Scientist: The target is a SnoaL-like domain protein from Desulfovibrionaceae: MMNLPPTVKAYFDAANNQDAEALLACFAPGAEVEDENNLYAGRAAIRAWKEESFAKYRPVQEPRSAERNGAVVSVVTTVSGNFPGSPVDLLHEFTLEGDAVTRLNITLA

The starting nanobody, numbered sequentially along its chain, is: QVQLQESGGGLVQAGDSLRLSCAASGRTSSNYIIGWFRQAPGKEREFVAGIQWKRGNTHYADFVKGRFTISRDNVKNTVYLQMNSLKPEDTAVYYCAATKKHFIQTEPSDYDYWGQGTQVTVSS

Predicted structure:
Amino acid sequence: MMNLPPTVKAYFDAANNQDAEALLACFAPGAEVEDENNLYAGRAAIRAWKEESFAKYRPVQEPRSAERNGAVVSVVTTVSGNFPGSPVDLLHEFTLEGDAVTRLNITLA
Amino acid sequence: QVQLQESGGGLVQAGDSLRLSCAASGRTSSNYIIGWFRQAPGKEREFVAGIQWKRGNTHYADFVKGRFTISRDNVKNTVYLQMNSLKPEDTAVYYCAATKKHFIQTEPSDYDYWGQGTQVTVSS
Repeated sequence: MMNLPPTVKAYFDAANNQDAEALLACFAPGAEVEDENNLYAGRAAIRAWKEESFAKYRPVQEPRSAERNGAVVSVVTTVSGNFPGSPVDLLHEFTLEGDAVTRLNITLA
Repeated sequence: QVQLQESGGGLVQAGDSLRLSCAASGRTSSNYIIGWFRQAPGKEREFVAGIQWKRGNTHYADFVKGRFTISRDNVKNTVYLQMNSLKPEDTAVYYCAATKKHFIQTEPSDYDYWGQGTQVTVSS
């Protein structure tokens, strides 16, 4: 069993259950997500980002491995969904402060 | 910013083959998805094929039916569209386009950067 910090595990559980409130609870109020060279700052923008992704792709995100370096937890994630060429591997880099995600950066693995 | 330049278009006979090239410059990342689109006179741009740089995943429009192959050369930073068994209905301006999205997209509105286009004309 891969050992993810509880907040990171909660993020993936919430994303896979389409639970926007649980997902937002993982983030600090001023947290930022960088995905596809866009920056989503604050919970309202993060909510819209995740709701759009779900509506378009209905993704399922499966963590495969994780590494921690200081405050950063890097997770290789297999993402499947309604898109050509599914699945793909993405790298999720979570920056944690206490029990909250302050930054999430998503790139191709 | 990425800039895209197509080449390799021309006039050919039905049944012939042609290879289009899409040279990318100014790229800051290998994460862009490259797609080929085409536009016949009086019609909207339509998706032809797409390729992901890192993993090389590909996707083709149904009308391609194995006649076209998309490929890449990472050393030359170039994407190719090999078009075989050309038909008059393949006549169009062919565009390459790049998207920042992680996944191949089939809608033109999801692509951020576009080339100037190269004309392909297939005579019967």

Colleague: The structures and binding changes all come from calculations on predicted interfaces, and none is measured.

Scientist: What happens with binder mutations Y to M at position 32 in CDR1 and F to L at position 103 in CDR3?

Colleague: Predicted binding is much weaker. In the starting design, our template, Y32 has no consistent target contact, while F103 rests against target Y57, F83 and V88. Leucine may fill that largely aromatic patch less well than a ring does, but the variant cannot be placed reliably, and the two mutations aren't separated.

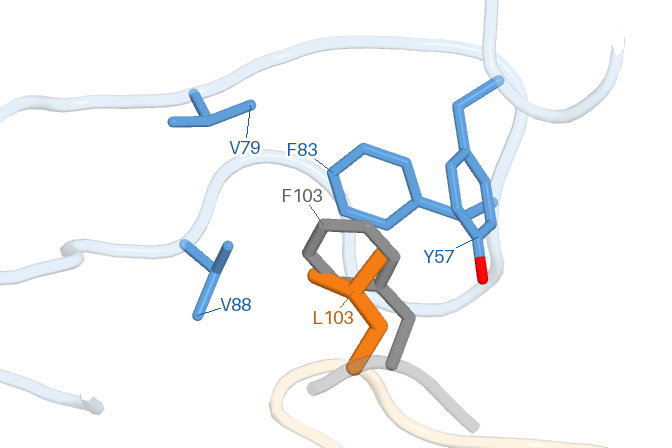
F to L at position 103 beside target Y57, V79, F83 and V88, with the old side chain gray, the new one orange and target residues blue. Each close-up shows one of several predicted models, with close polar atoms joined by dashes; the text follows the consensus of the predictions, so the two can differ.

Scientist: And N to I at position 31 in CDR1, paired with F to L at position 103?

Colleague: This is also a far poorer predicted binder. Template N31 lies against target L108, but the variant's binding position is uncertain. Suspicion falls on the shared loss of the ring at 103, though neither variant isolates it.

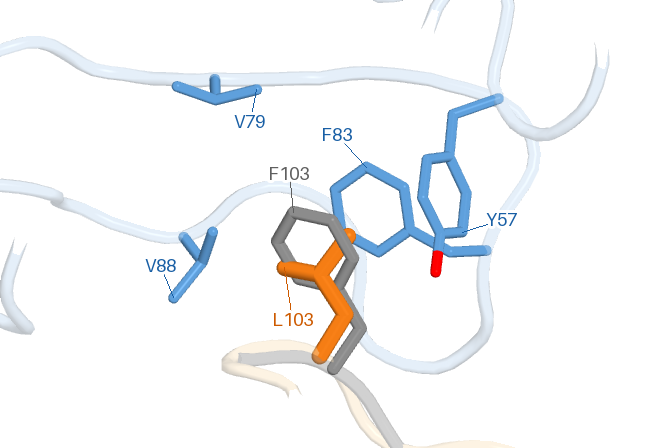
F to L at position 103, with target Y57, V79, F83 and V88.

Scientist: What about R to Y at position 55, F to L at 103, I to T at 104 and D to Y at 110?

Colleague: The calculation strongly disfavors them. The template has salt bridges from R55 in CDR2 to target D89 and from D110 in CDR3 to target K56, while I104 touches target P84. Removing both charges and shrinking two hydrophobic side chains could all contribute, but there is no dependable structure to show how.

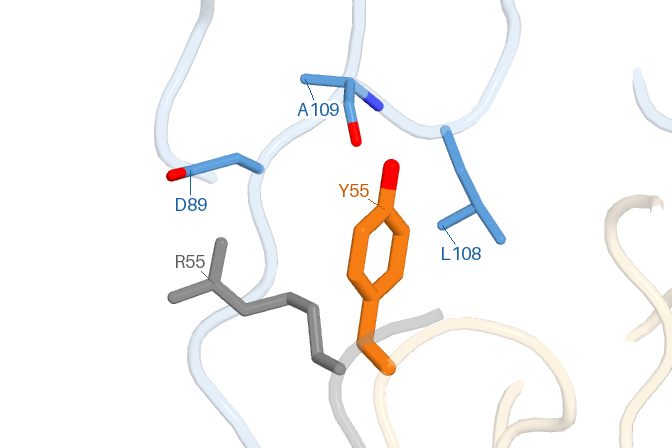
R to Y at position 55, overlaid on the template's pose, with target D89, L108 and A109.

Scientist: How does Q to I at position 105 in CDR3 fare?

Colleague: It is expected to hurt badly. Binder Q105 hydrogen-bonds to target K56 and Y57, which an isoleucine side chain cannot do. The new contacts are unresolved, but I infer that this spot prefers a long side chain with a polar end.

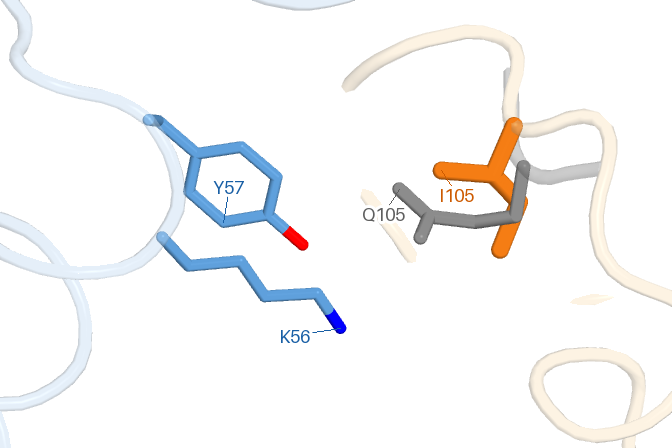
Q to I at position 105, with target K56 and Y57.

Scientist: And Q to V at position 52 in CDR2?

Colleague: Predicted binding is about the same, so the template stays. Glutamine only grazes target V88 and L108, and valine just brushes V88. Its nonpolar character suits those neighbors, but it may be too short to gain much.

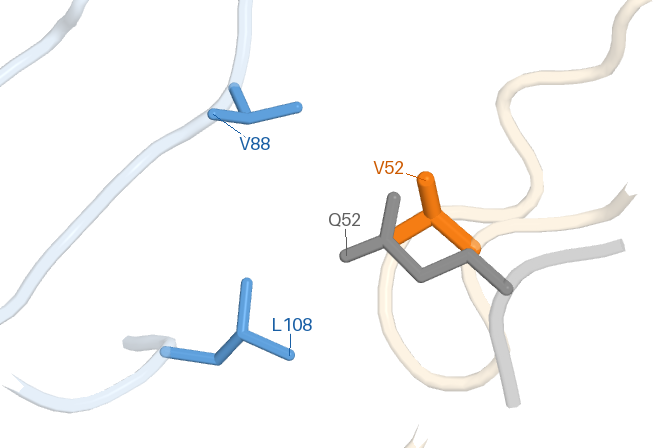
Q to V at position 52, with target V88 and L108.

Scientist: Suppose we combine Y to F at position 32, N to R at 57, K to Y at 100 and F to N at 103?

Colleague: That gives a poorer predicted binder, with no trustworthy placement. In the template, N57 in CDR2 hydrogen-bonds to the backbone of target G85, and K100 in CDR3 meets target N37. A small, polar asparagine seems ill suited to the hydrophobic patch around binder position 103, although the other mutations may matter too.

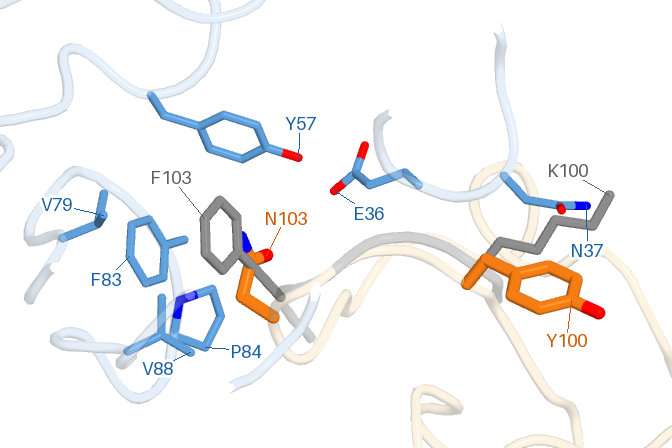
F to N at position 103 and K to Y at 100, with target E36, N37, Y57, F83 and V88 among those drawn.

Scientist: What does I to V at position 104 do?

Colleague: It is predicted to be harmful. Binder I104 sits against the ring of P84 in a target loop. Valine is one carbon smaller and may cover that ring less well, though the modelled complex is too uncertain to confirm this.

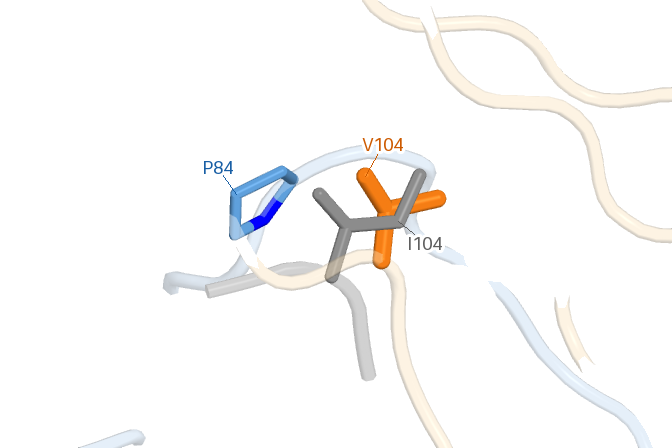
I to V at position 104, with target P84.

Scientist: How about N to H at position 31, H to N at 59, F to Y at 103 and I to V at 104?

Colleague: Predicted binding is weaker. Binder position 31 loses its contact with target L108, while the smaller N59 and V104 still meet target P84. Y103 keeps the old ring's partners and adds target L90, and binder Q52 settles against target V88. Those gains apparently fall short, and the valine mutation is already disfavored alone.

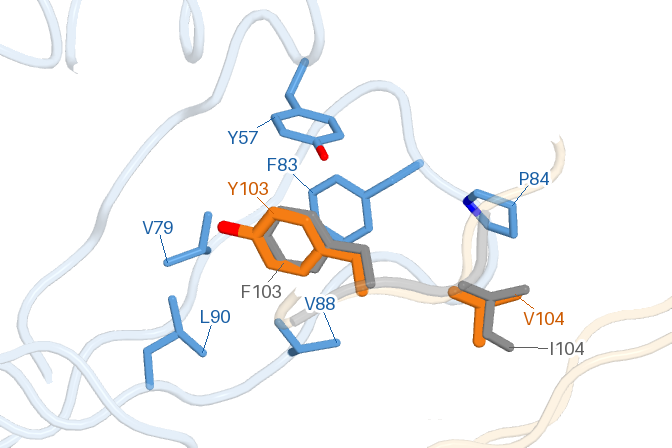
F to Y at position 103 and I to V at 104, with target Y57, V79, F83, P84, V88 and L90.

Scientist: And N to D at position 31, K to R at 54, H to M at 59 and Q to G at 105?

Colleague: Together they are expected to hurt greatly. Template N31 touches target L108, K54 hydrogen-bonds to that residue's backbone, and H59 lies on target P84. The variant has no reliable arrangement, but glycine cannot supply the side-chain hydrogen bonds of Q105 and may also loosen CDR3.

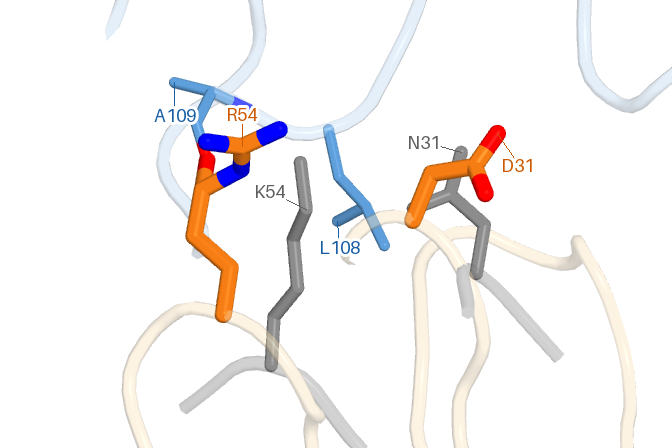
K to R at position 54 and N to D at 31, with target L108 and A109.

Scientist: What about F to Y at position 103 alone?

Colleague: It is a better predicted binder and becomes the template. Tyrosine keeps an aromatic ring against target Y57, F83 and V88 while adding a hydroxyl. Elsewhere, binder R55 trades its salt bridge with target D89 for a hydrogen bond to the backbone of target A109. These contacts don't clearly explain the gain, but the result shows that a useful mutation can hide in a disfavored combination.

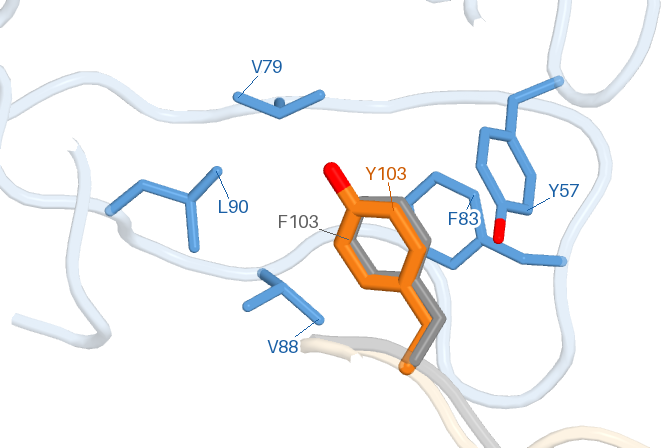
F to Y at position 103, with target Y57, V79, F83, V88 and L90.

Scientist: What comes of Q to I at position 52 with R to L at 55, both in CDR2?

Colleague: Predicted binding is stronger, and both join Y103 in the template. Binder Q52 in the preceding template lies against target L108, whereas I52 reaches both V88 and L108. L55 gives up arginine's bond to target A109 and only skims V88, D89, L108 and A109. Backbone hydrogen-bond partners are also gained: target G85 and P87 for binder N57, and target I106 for binder H102. Nonpolar side chains may seat the loop better on these hydrophobic strand residues, but neither mutation can take the credit alone.

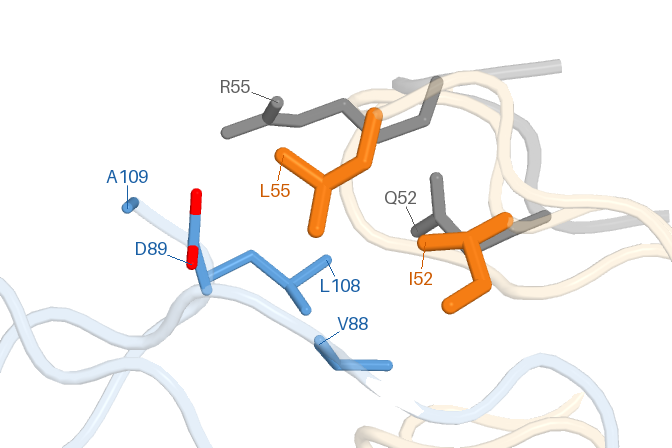
R to L at position 55 and Q to I at 52, with target V88, D89, L108 and A109.

Scientist: And E to K at position 107 in CDR3?

Colleague: It is predicted to be harmless but no real help, and isn't kept. Neither side chain makes a lasting contact with the target, which probably explains why reversing the charge matters so little.

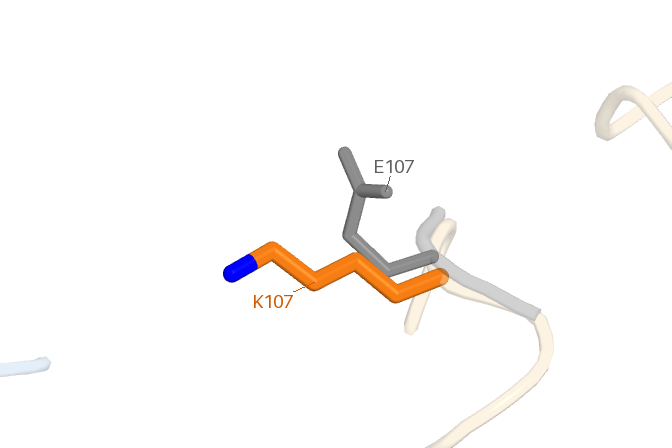
E to K at position 107, with no target residue near enough to draw.

Scientist: What does H to L at position 102 in CDR3 do?

Colleague: The calculation disfavors it. Leucine retains the backbone hydrogen bond to target E36 and the packing against E36, L90, I106, T107 and L108. However, it loses histidine's hydrogen bonds to target D35 and the I106 backbone, and binder I52 slips off target V88. Those losses seem to outweigh a new bond from binder K54 to the target A109 backbone and relief of the like-charge pairing between binder K101 and target K56.

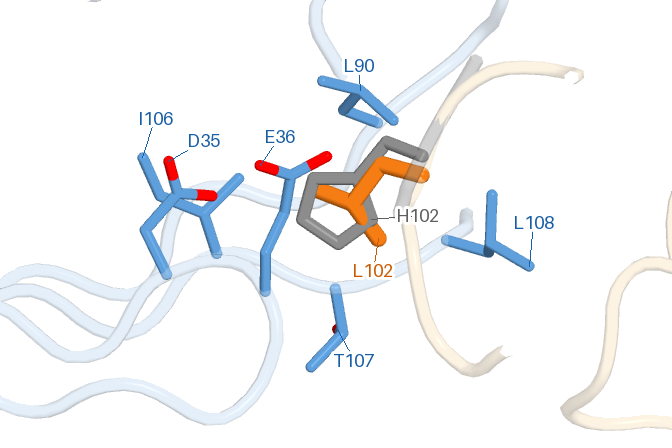
H to L at position 102, with target D35, E36, L90, I106, T107 and L108.

Scientist: How about K to F at position 54, K to L at 101, H to S at 102 and Y to V at 103?

Colleague: Predicted binding is far weaker, and no convincing complex emerges. Template K54 bonds to the target L108 backbone, and K101 leans on target E36. H102 and Y103 together cover a broad surface that includes target Y57, V79, F83, V88, L90 and I106. Serine and valine probably leave much of it unfilled, though the four effects can't be separated.

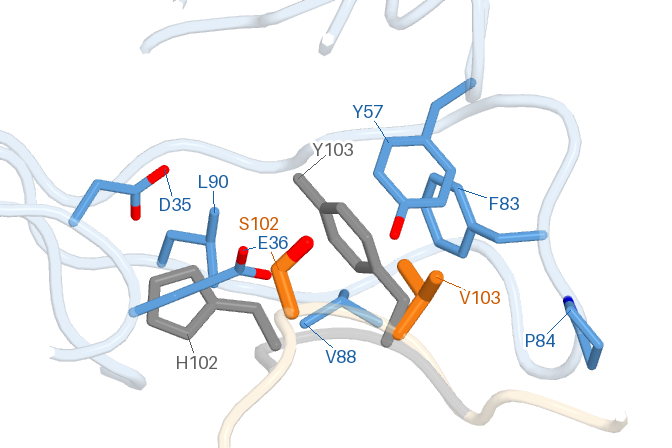
H to S at position 102 and Y to V at 103, overlaid on the template's pose, with target D35, E36, Y57, F83, P84, V88 and L90.

Scientist: And W to L at position 53, K to L at 100, H to L at 102 and Q to R at 105?

Colleague: This set is favored by the calculation, and all four enter the template. R105 replaces glutamine's hydrogen bonds to target K56 and Y57 with a salt bridge to target E36. Binder position 53 has no steady contact before or after, and L100 only grazes target N37, where lysine sits more closely. L102 again keeps the packing and backbone bond while losing histidine's other bonds. As before, binder I52 leaves target V88, and binder K101 no longer crowds target K56. Since L102 alone is disfavored, its companions appear to compensate. The salt bridge is a plausible reason, but it isn't tested separately.

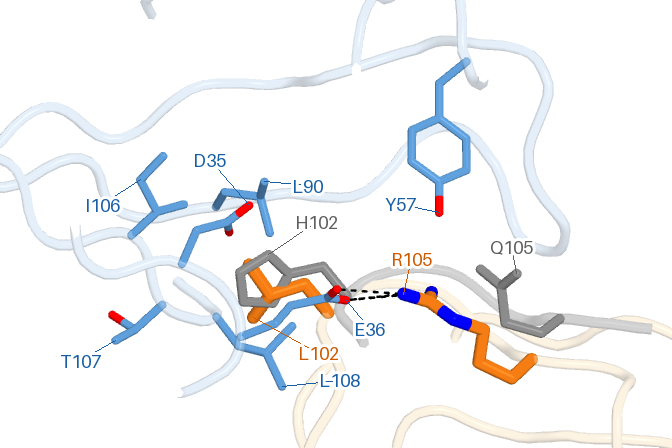
H to L at position 102 and Q to R at 105, with target D35, E36, Y57, L90, I106, T107 and L108.

Scientist: What happens with N to R at position 57, T to K at 58, L to R at 102 and R to S at 105?

Colleague: The variant is a much poorer predicted binder, and its placement is uncertain. Template N57 bonds to the backbone of target G85 and P87, while T58 only brushes G85. Longer, charged residues may fit that loop badly. Arginine at 102 would also bring a charge against target L90 and I106, and serine at 105 cannot keep the salt bridge to target E36.

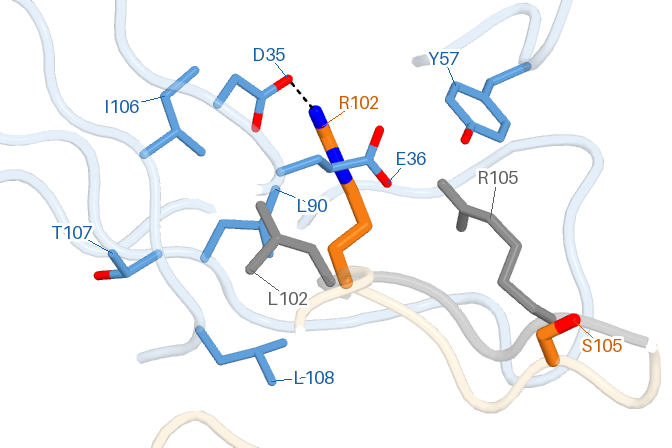
L to R at position 102 and R to S at 105, with target D35, E36, Y57, L90, I106, T107 and L108.

Scientist: And H to Y at position 59 in CDR2?

Colleague: Predicted binding is essentially unchanged, so histidine stays. Either ring rests against target P84, and the larger one apparently adds little.

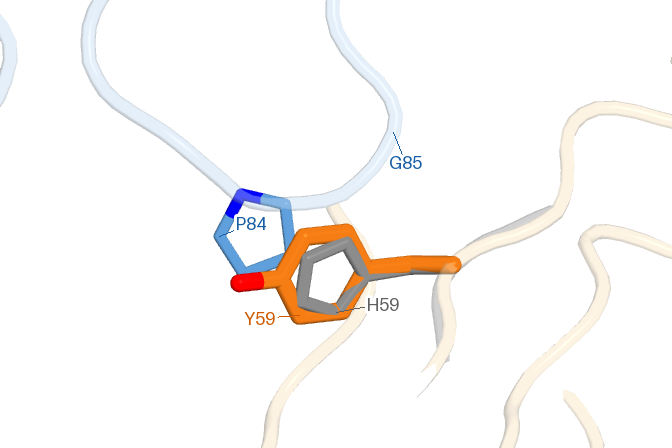
H to Y at position 59, with target P84 and G85.

Scientist: Which design comes out best overall?

Colleague: The current template, a far better predicted binder than the start, with a confidently modelled interface. It carries I52, L53, L55, L100, L102, Y103 and R105: QVQLQESGGGLVQAGDSLRLSCAASGRTSSNYIIGWFRQAPGKEREFVAGIILKLGNTHYADFVKGRFTISRDNVKNTVYLQMNSLKPEDTAVYYCAATLKLYIRTEPSDYDYWGQGTQVTVSS

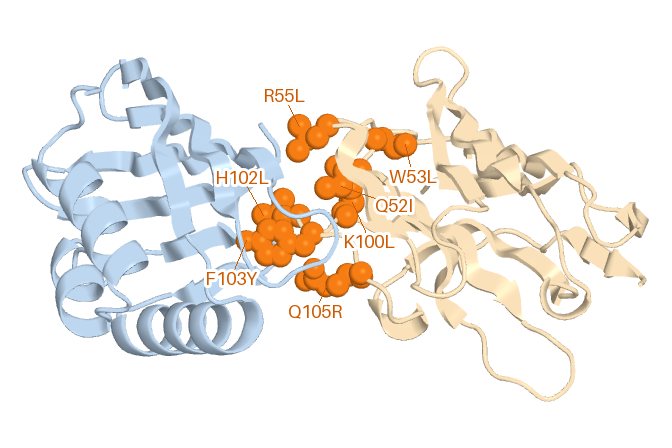
The whole final complex, with the target pale blue, the binder pale orange and side chains that differ from the start as orange spheres.

Scientist: So what does this target want from a binder?

Colleague: The predictions favor a CDR3 that covers the target's hydrophobic surface and makes polar contacts beside it. That means an aromatic ring at binder position 103, preferably tyrosine, against target Y57, F83 and V88, and isoleucine at 104 on target P84. Position 102 needs to fill the space by target L90 and I106 to L108. Histidine beats leucine there as a single change, and leucine is favored only in combination. At 105, a long polar side chain fits, either glutamine for hydrogen bonds or arginine reaching target E36.

In CDR2, the calculation favors I52 and L55 as a nonpolar pair and accepts histidine or tyrosine at 59. K54 and N57 supply hydrogen bonds to the target backbone, though neither is tested alone. The predictions argue against shortening 104 or putting isoleucine at 105. Less directly, from combined mutations, they also argue against losing the ring at 103, tiny residues at 105, and serine or arginine at 102.